Engineer: The target is a DciA family protein from Ottowia thiooxydans, possibly a single domain: MQTYRRSTSVSLLQAVEGAPTLSHLSHLASQSAVRLALIRPLMPKLLQAAVQAGALEEGSWCLLVPNSAAAAKLRQMTPSLLEVLQARGHPVEKLRIKIITTTGQPGFRR

The starting antibody Fv, numbered sequentially along its heavy (H:) and light (L:) chains, is: VH: EVQLVESGGGLVQPGRSLRLSCAASGFTISNHFMHWVRQAPGKGLEWVSGINLPVGNTDYADSVKGRFTISRDNAKNSLYLQMNSLRAEDTALYYCAKITLSGSSKDYYSFYWGQGTLVTVSS VL: DIQMTQSPSSLSASVGDRVTITCRASQSIDYFLNWFQHKPGKAPKLLIYGASRLQSGVPSRFSGSGSGTDFTLTISSLQPEDFATYYCQQDMDLQQVTFGQGTKLEIK

Analyst: All structures and binding outcomes here are computed predictions, not measurements.

Engineer: What does L:Asp30 to Leu do?

Analyst: The modelled interface deteriorates. This CDR-L1 aspartate only grazes target Val34 and His90, and with leucine there is no reliable pose. A polar side chain may suit this edge better.

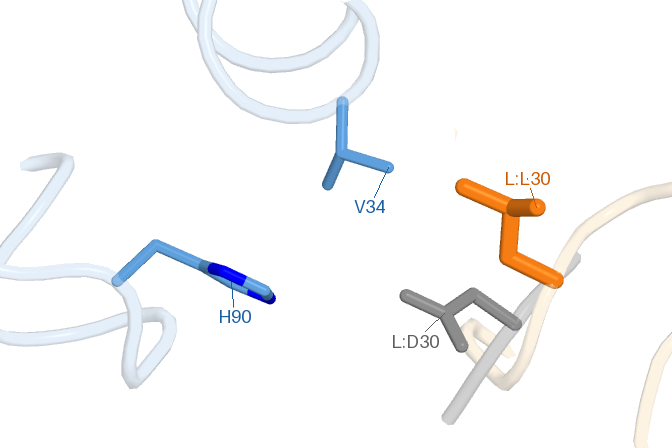
L:Asp30 to Leu near target Val34 and His90, with the old side chain gray, the new one orange and target residues blue. Each close-up shows one of several predicted models, with close polar atoms joined by dashes; the discussion ignores those that don't recur across predictions.

Engineer: And L:Phe32 to Tyr, in the same loop?

Analyst: It is expected to be a weaker binder. The phenylalanine rests against target Leu38 and Arg88. Tyrosine only adds a hydroxyl, but its placement is uncertain, so the cause is unclear.

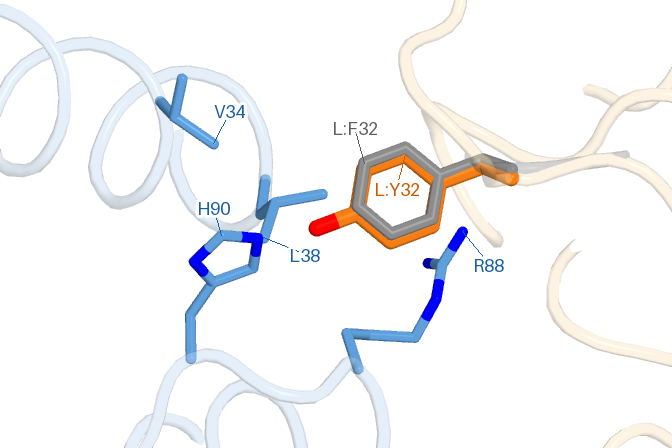
L:Phe32 to Tyr, overlaid on the parent's pose, with target Leu38 and Arg88.

Engineer: Suppose L:Phe32 to Tyr comes with H:Leu101 to Val and L:Leu94 to Glu.

Analyst: Again the modelled interface deteriorates. In the parent, H:Leu101 of CDR-H3 lies against target Val84 and Ala87, and L:Leu94 of CDR-L3 against Arg88. Shortening one and charging the other may cost packing, but no dependable pose emerges.

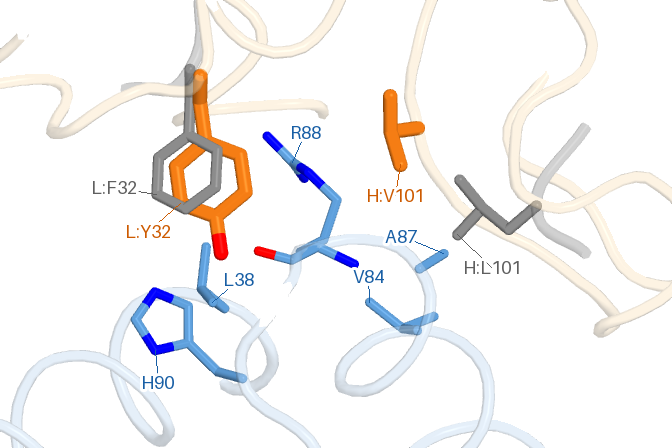
L:Phe32 to Tyr and H:Leu101 to Val on the parent's pose, with target Leu38, Val84, Ala87 and Arg88.

Engineer: How about H:Gly103 to Lys with L:Asp93 to Asn?

Analyst: The modelled interface improves, and this variant becomes the parent. The CDR-H3 glycine had no steady contact, whereas lysine packs against target Glu83, whose charge complements it. L:Asn93 sits on target Pro41 as aspartate did, and H:Asp59 gains a salt bridge to target Lys45. Either mutation could be responsible.

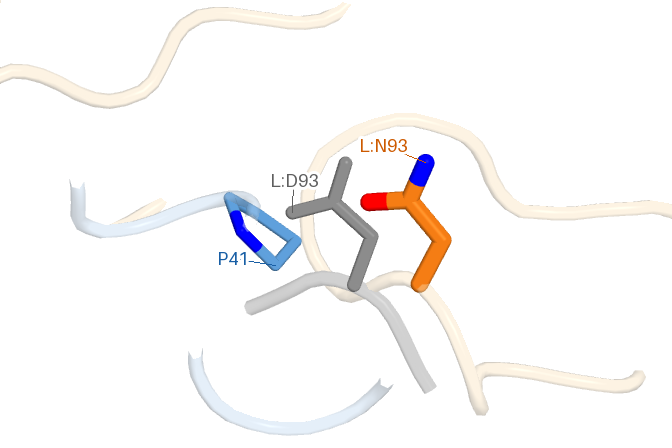
L:Asp93 to Asn beside target Pro41.

Engineer: What about H:Ser102 to Gln, L:Asp30 to Gln and L:Leu94 to Tyr?

Analyst: That is expected to be a much weaker binder. H:Ser102 has no stable contact, but L:Asp30 now hydrogen-bonds to target His90, and L:Leu94 leans on Arg88. Larger residues might disturb both contacts, though the variant cannot be placed reliably.

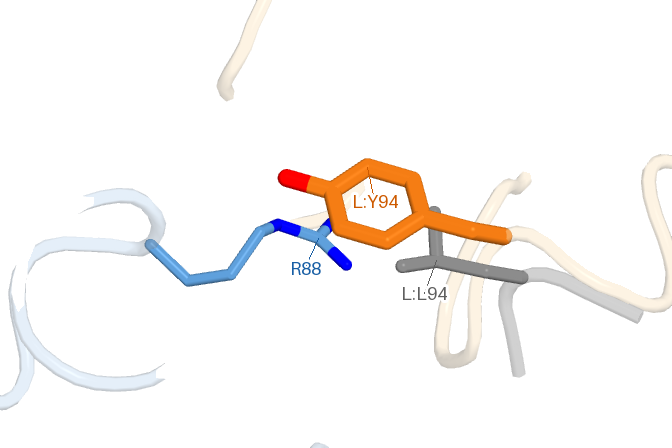
L:Leu94 to Tyr on the parent's pose, beside target Arg88.

Engineer: Take H:Asn57 to Asp, H:Lys103 to Tyr and L:Phe32 to Thr.

Analyst: The modelled interface deteriorates sharply, leaving no trustworthy pose. H:Asn57 in CDR-H2 hydrogen-bonds to the backbone of target Met43, and aspartate lacks its donor group. The other mutations remove the positive charge beside target Glu83 and the ring against Leu38, Arg88 and His90. Any could matter.

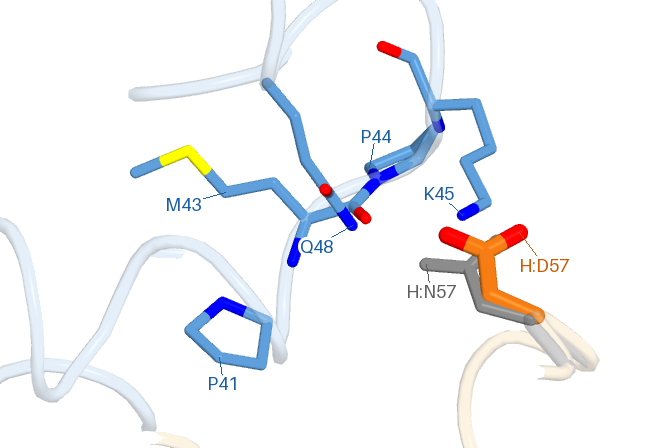
H:Asn57 to Asp on the parent's pose, with target Pro41, Met43 and Lys45.

Engineer: And L:Asp91 to Trp alone?

Analyst: A far weaker binder is expected. This CDR-L3 aspartate holds target Arg88 through both a salt bridge and a backbone hydrogen bond. The variant has no credible pose, probably because tryptophan removes the charge pairing and adds bulk.

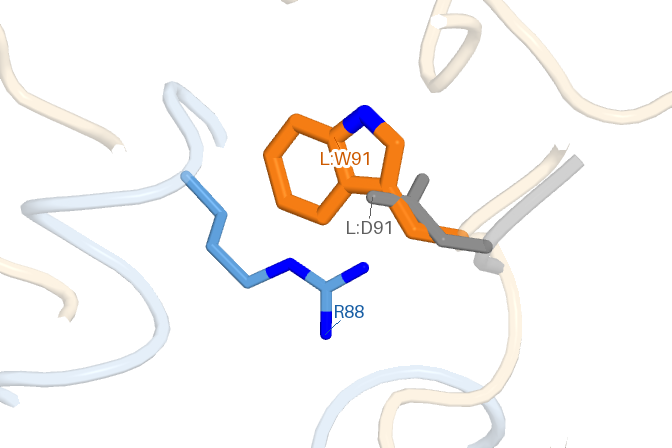
L:Asp91 to Trp beside target Arg88.

Engineer: What happens with H:Val55 to Ile?

Analyst: The modelled interface is about as good as before, so the parent stays. In CDR-H2, valine touches target Pro44, while isoleucine meets Leu42 and Met77 instead, apparently trading one hydrophobic contact for others.

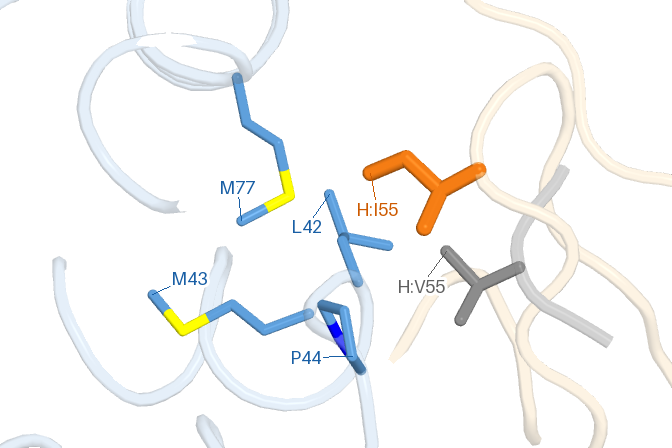
H:Val55 to Ile among target Leu42, Pro44 and Met77.

Engineer: How does H:Ser104 to Gly with L:Asn93 to Asp fare?

Analyst: It is expected to be a weaker binder. Neither residue at H:104 engages the target steadily, and both at L:93 rest on target Pro41, so contacts do not explain it. Glycine could loosen CDR-H3, or the restored charge could be unfavorable.

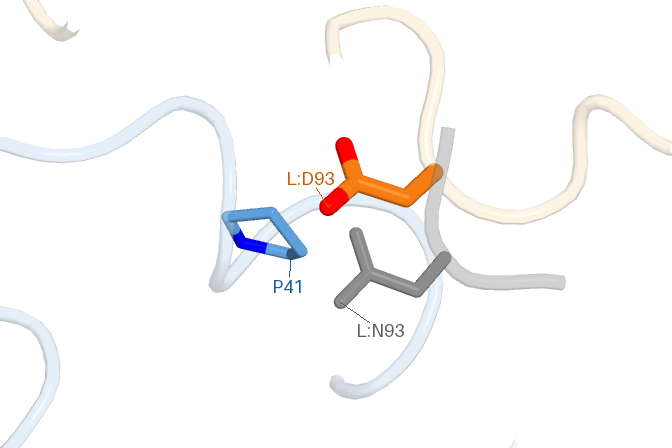
L:Asn93 to Asp beside target Pro41.

Engineer: And H:Ser102 to Glu with L:Asp30 to Ile?

Analyst: The modelled interface deteriorates badly, and the pose is uncertain. Isoleucine cannot make the aspartate's hydrogen bond to target His90, while glutamate adds charge where serine had no steady partner. Their effects cannot be separated.

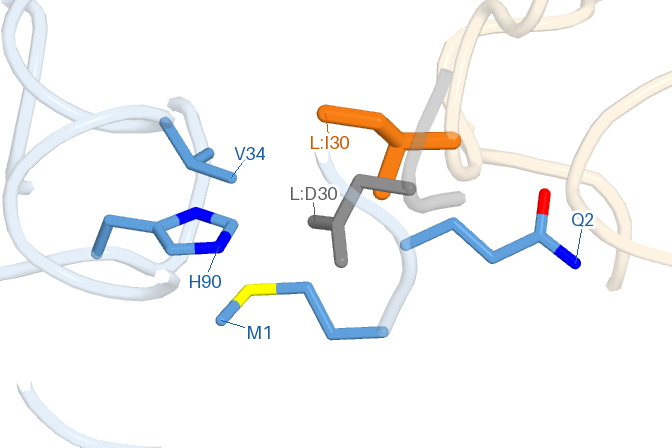
L:Asp30 to Ile with target Val34 and His90.

Engineer: What does H:Phe33 to Trp change?

Analyst: Predicted binding is essentially level, and the parent stays. This CDR-H1 phenylalanine lies against target Leu42. Tryptophan keeps that contact and reaches Val84, so the larger ring seems to fit without a clear benefit.

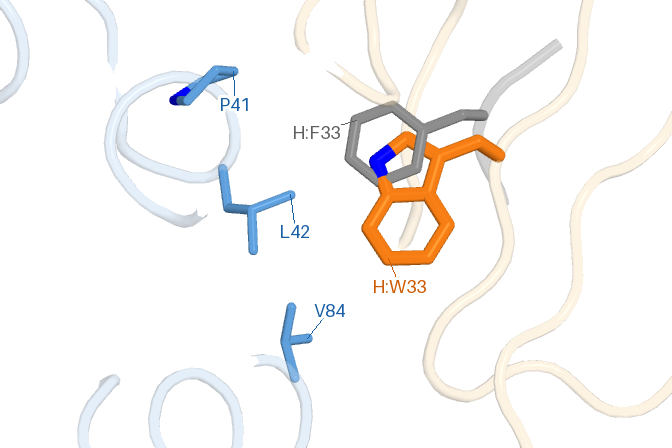
H:Phe33 to Trp with target Leu42 and Val84.

Engineer: Consider H:Asn57 to Asp with H:Leu101 to Pro.

Analyst: That variant is expected to be a much weaker binder, and no convincing pose forms. The hydrogen bond to target Met43 is again at risk, while proline may bend CDR-H3 and forfeit leucine's packing against target Val84, Ala87 and Arg88.

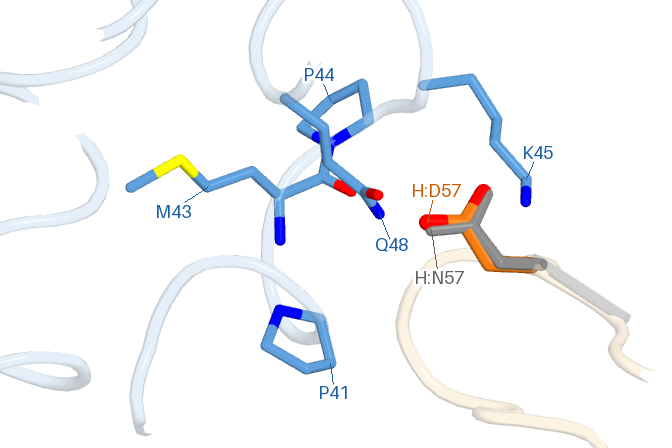
H:Asn57 to Asp on the parent's pose, near target Pro41, Met43 and Pro44.

Engineer: What about H:Phe33 to Ser?

Analyst: The modelled interface deteriorates. Serine loses the ring's contact with target Leu42, although H:Asn52 now packs there. Together with the tryptophan result, this suggests the position needs hydrophobic bulk.

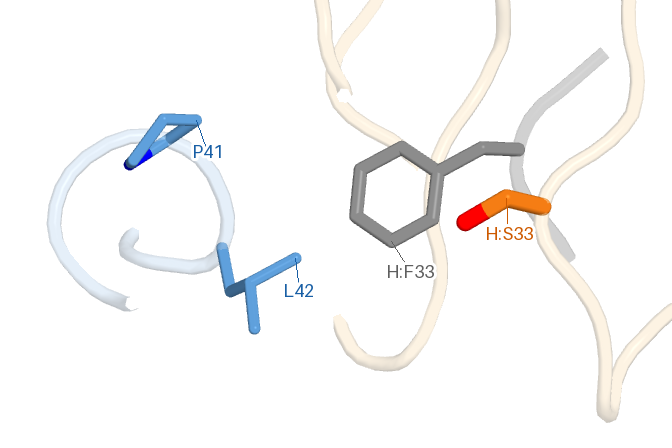
H:Phe33 to Ser near target Pro41 and Leu42.

Engineer: And H:Leu53 to Tyr?

Analyst: A stronger binder is expected, and it becomes the parent. The leucine had no lasting contact, and tyrosine only brushes target Leu42 and Val84. However, H:Asn52 gains packing against target Leu42 and H:Pro54 against Met77, so tyrosine may help by reseating CDR-H2.

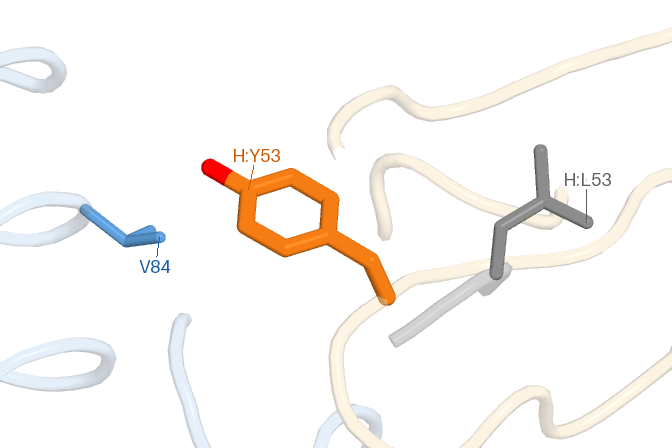
H:Leu53 to Tyr near target Val84, with the old binder overlaid on the new pose.

Engineer: Does H:Val55 to Ile behave differently on this parent?

Analyst: The modelled interface again holds about even, and valine stays. Isoleucine keeps the contact with target Pro44 and adds Leu42 and Met43, but extra side-chain contact here seems to buy little.

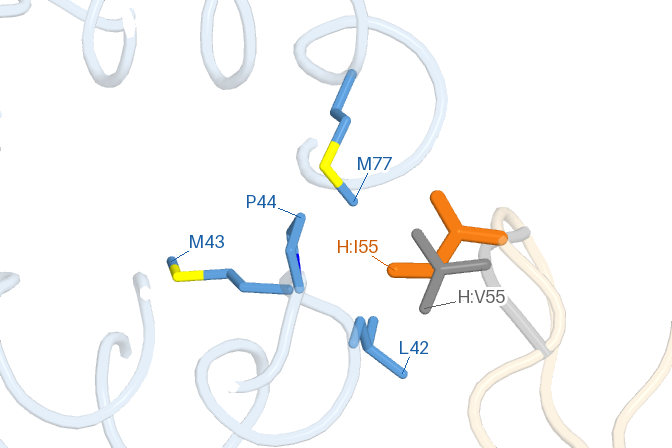
H:Val55 to Ile with target Leu42, Met43 and Pro44.

Engineer: What about H:Val55 to Ala, H:Leu101 to Phe and L:Phe32 to Tyr?

Analyst: The modelled interface improves, and all three carry forward. H:Ala55 packs against target Met43 and Pro44 and forms a backbone-to-backbone hydrogen bond with Leu42, perhaps because a smaller side chain lets the loop approach. H:Tyr53 now meets target Ser80 and hydrogen-bonds to Glu83, while H:Phe33 reaches Val84.

Other contacts shrink. H:Phe101 retains only target Ala87 and L:Tyr32 only Arg88, while L:Asp30 loses its bond to His90 and L:Asn93 leaves Pro41. No single mutation can be credited, and L:Tyr32 was unfavorable alone on the starting design, so it may depend on context or simply be outweighed.

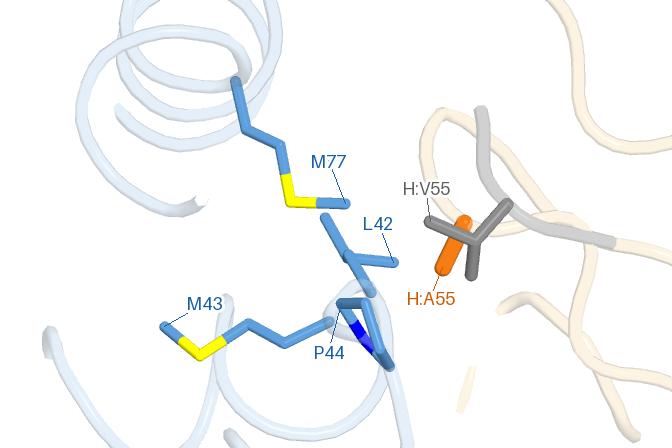
H:Val55 to Ala with target Leu42, Met43 and Pro44.

Engineer: Which design is best overall?

Analyst: That last variant, which is expected to be a far stronger binder than the start and has a confidently modelled interface. It carries H:Tyr53, H:Ala55, H:Phe101, H:Lys103, L:Tyr32 and L:Asn93: VH: EVQLVESGGGLVQPGRSLRLSCAASGFTISNHFMHWVRQAPGKGLEWVSGINYPAGNTDYADSVKGRFTISRDNAKNSLYLQMNSLRAEDTALYYCAKITFSKSSKDYYSFYWGQGTLVTVSS VL: DIQMTQSPSSLSASVGDRVTITCRASQSIDYYLNWFQHKPGKAPKLLIYGASRLQSGVPSRFSGSGSGTDFTLTISSLQPEDFATYYCQQDMNLQQVTFGQGTKLEIK

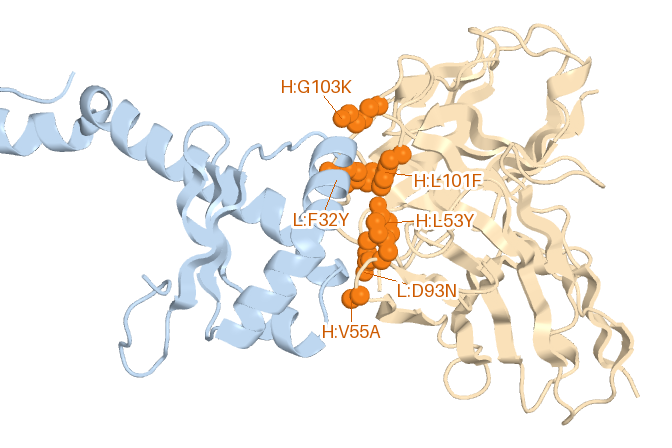
The final complex, with the target pale blue, the binder pale orange and side chains that differ from the start as orange spheres.

Engineer: So what does this target want from a binder?

Analyst: The predictions favor two anchors. At target Arg88, they favor an acidic L:Asp91, flanked by L:Leu94 and an aromatic ring at L:32. Along target Pro41 to Pro44, they favor backbone hydrogen bonds from H:Asn52, H:Asn57 and H:Ala55, with an aromatic H:33 covering Leu42 and Val84. On the target helix from Met77 to Ala87, H:Tyr53 offers a ring and a hydroxyl for Ser80 and Glu83, supported by H:Pro54 and a large hydrophobic residue at H:101. H:Ala55, H:Phe101, H:Lys103 and L:Asn93 help only as far as their combinations show.

The predictions argue against tryptophan at L:91, serine at H:33 and leucine at L:30, and show no gain from isoleucine at H:55 or tryptophan at H:33. Aspartate at H:57, proline at H:101 and larger residues at H:102 also look risky, though each appears only alongside other mutations.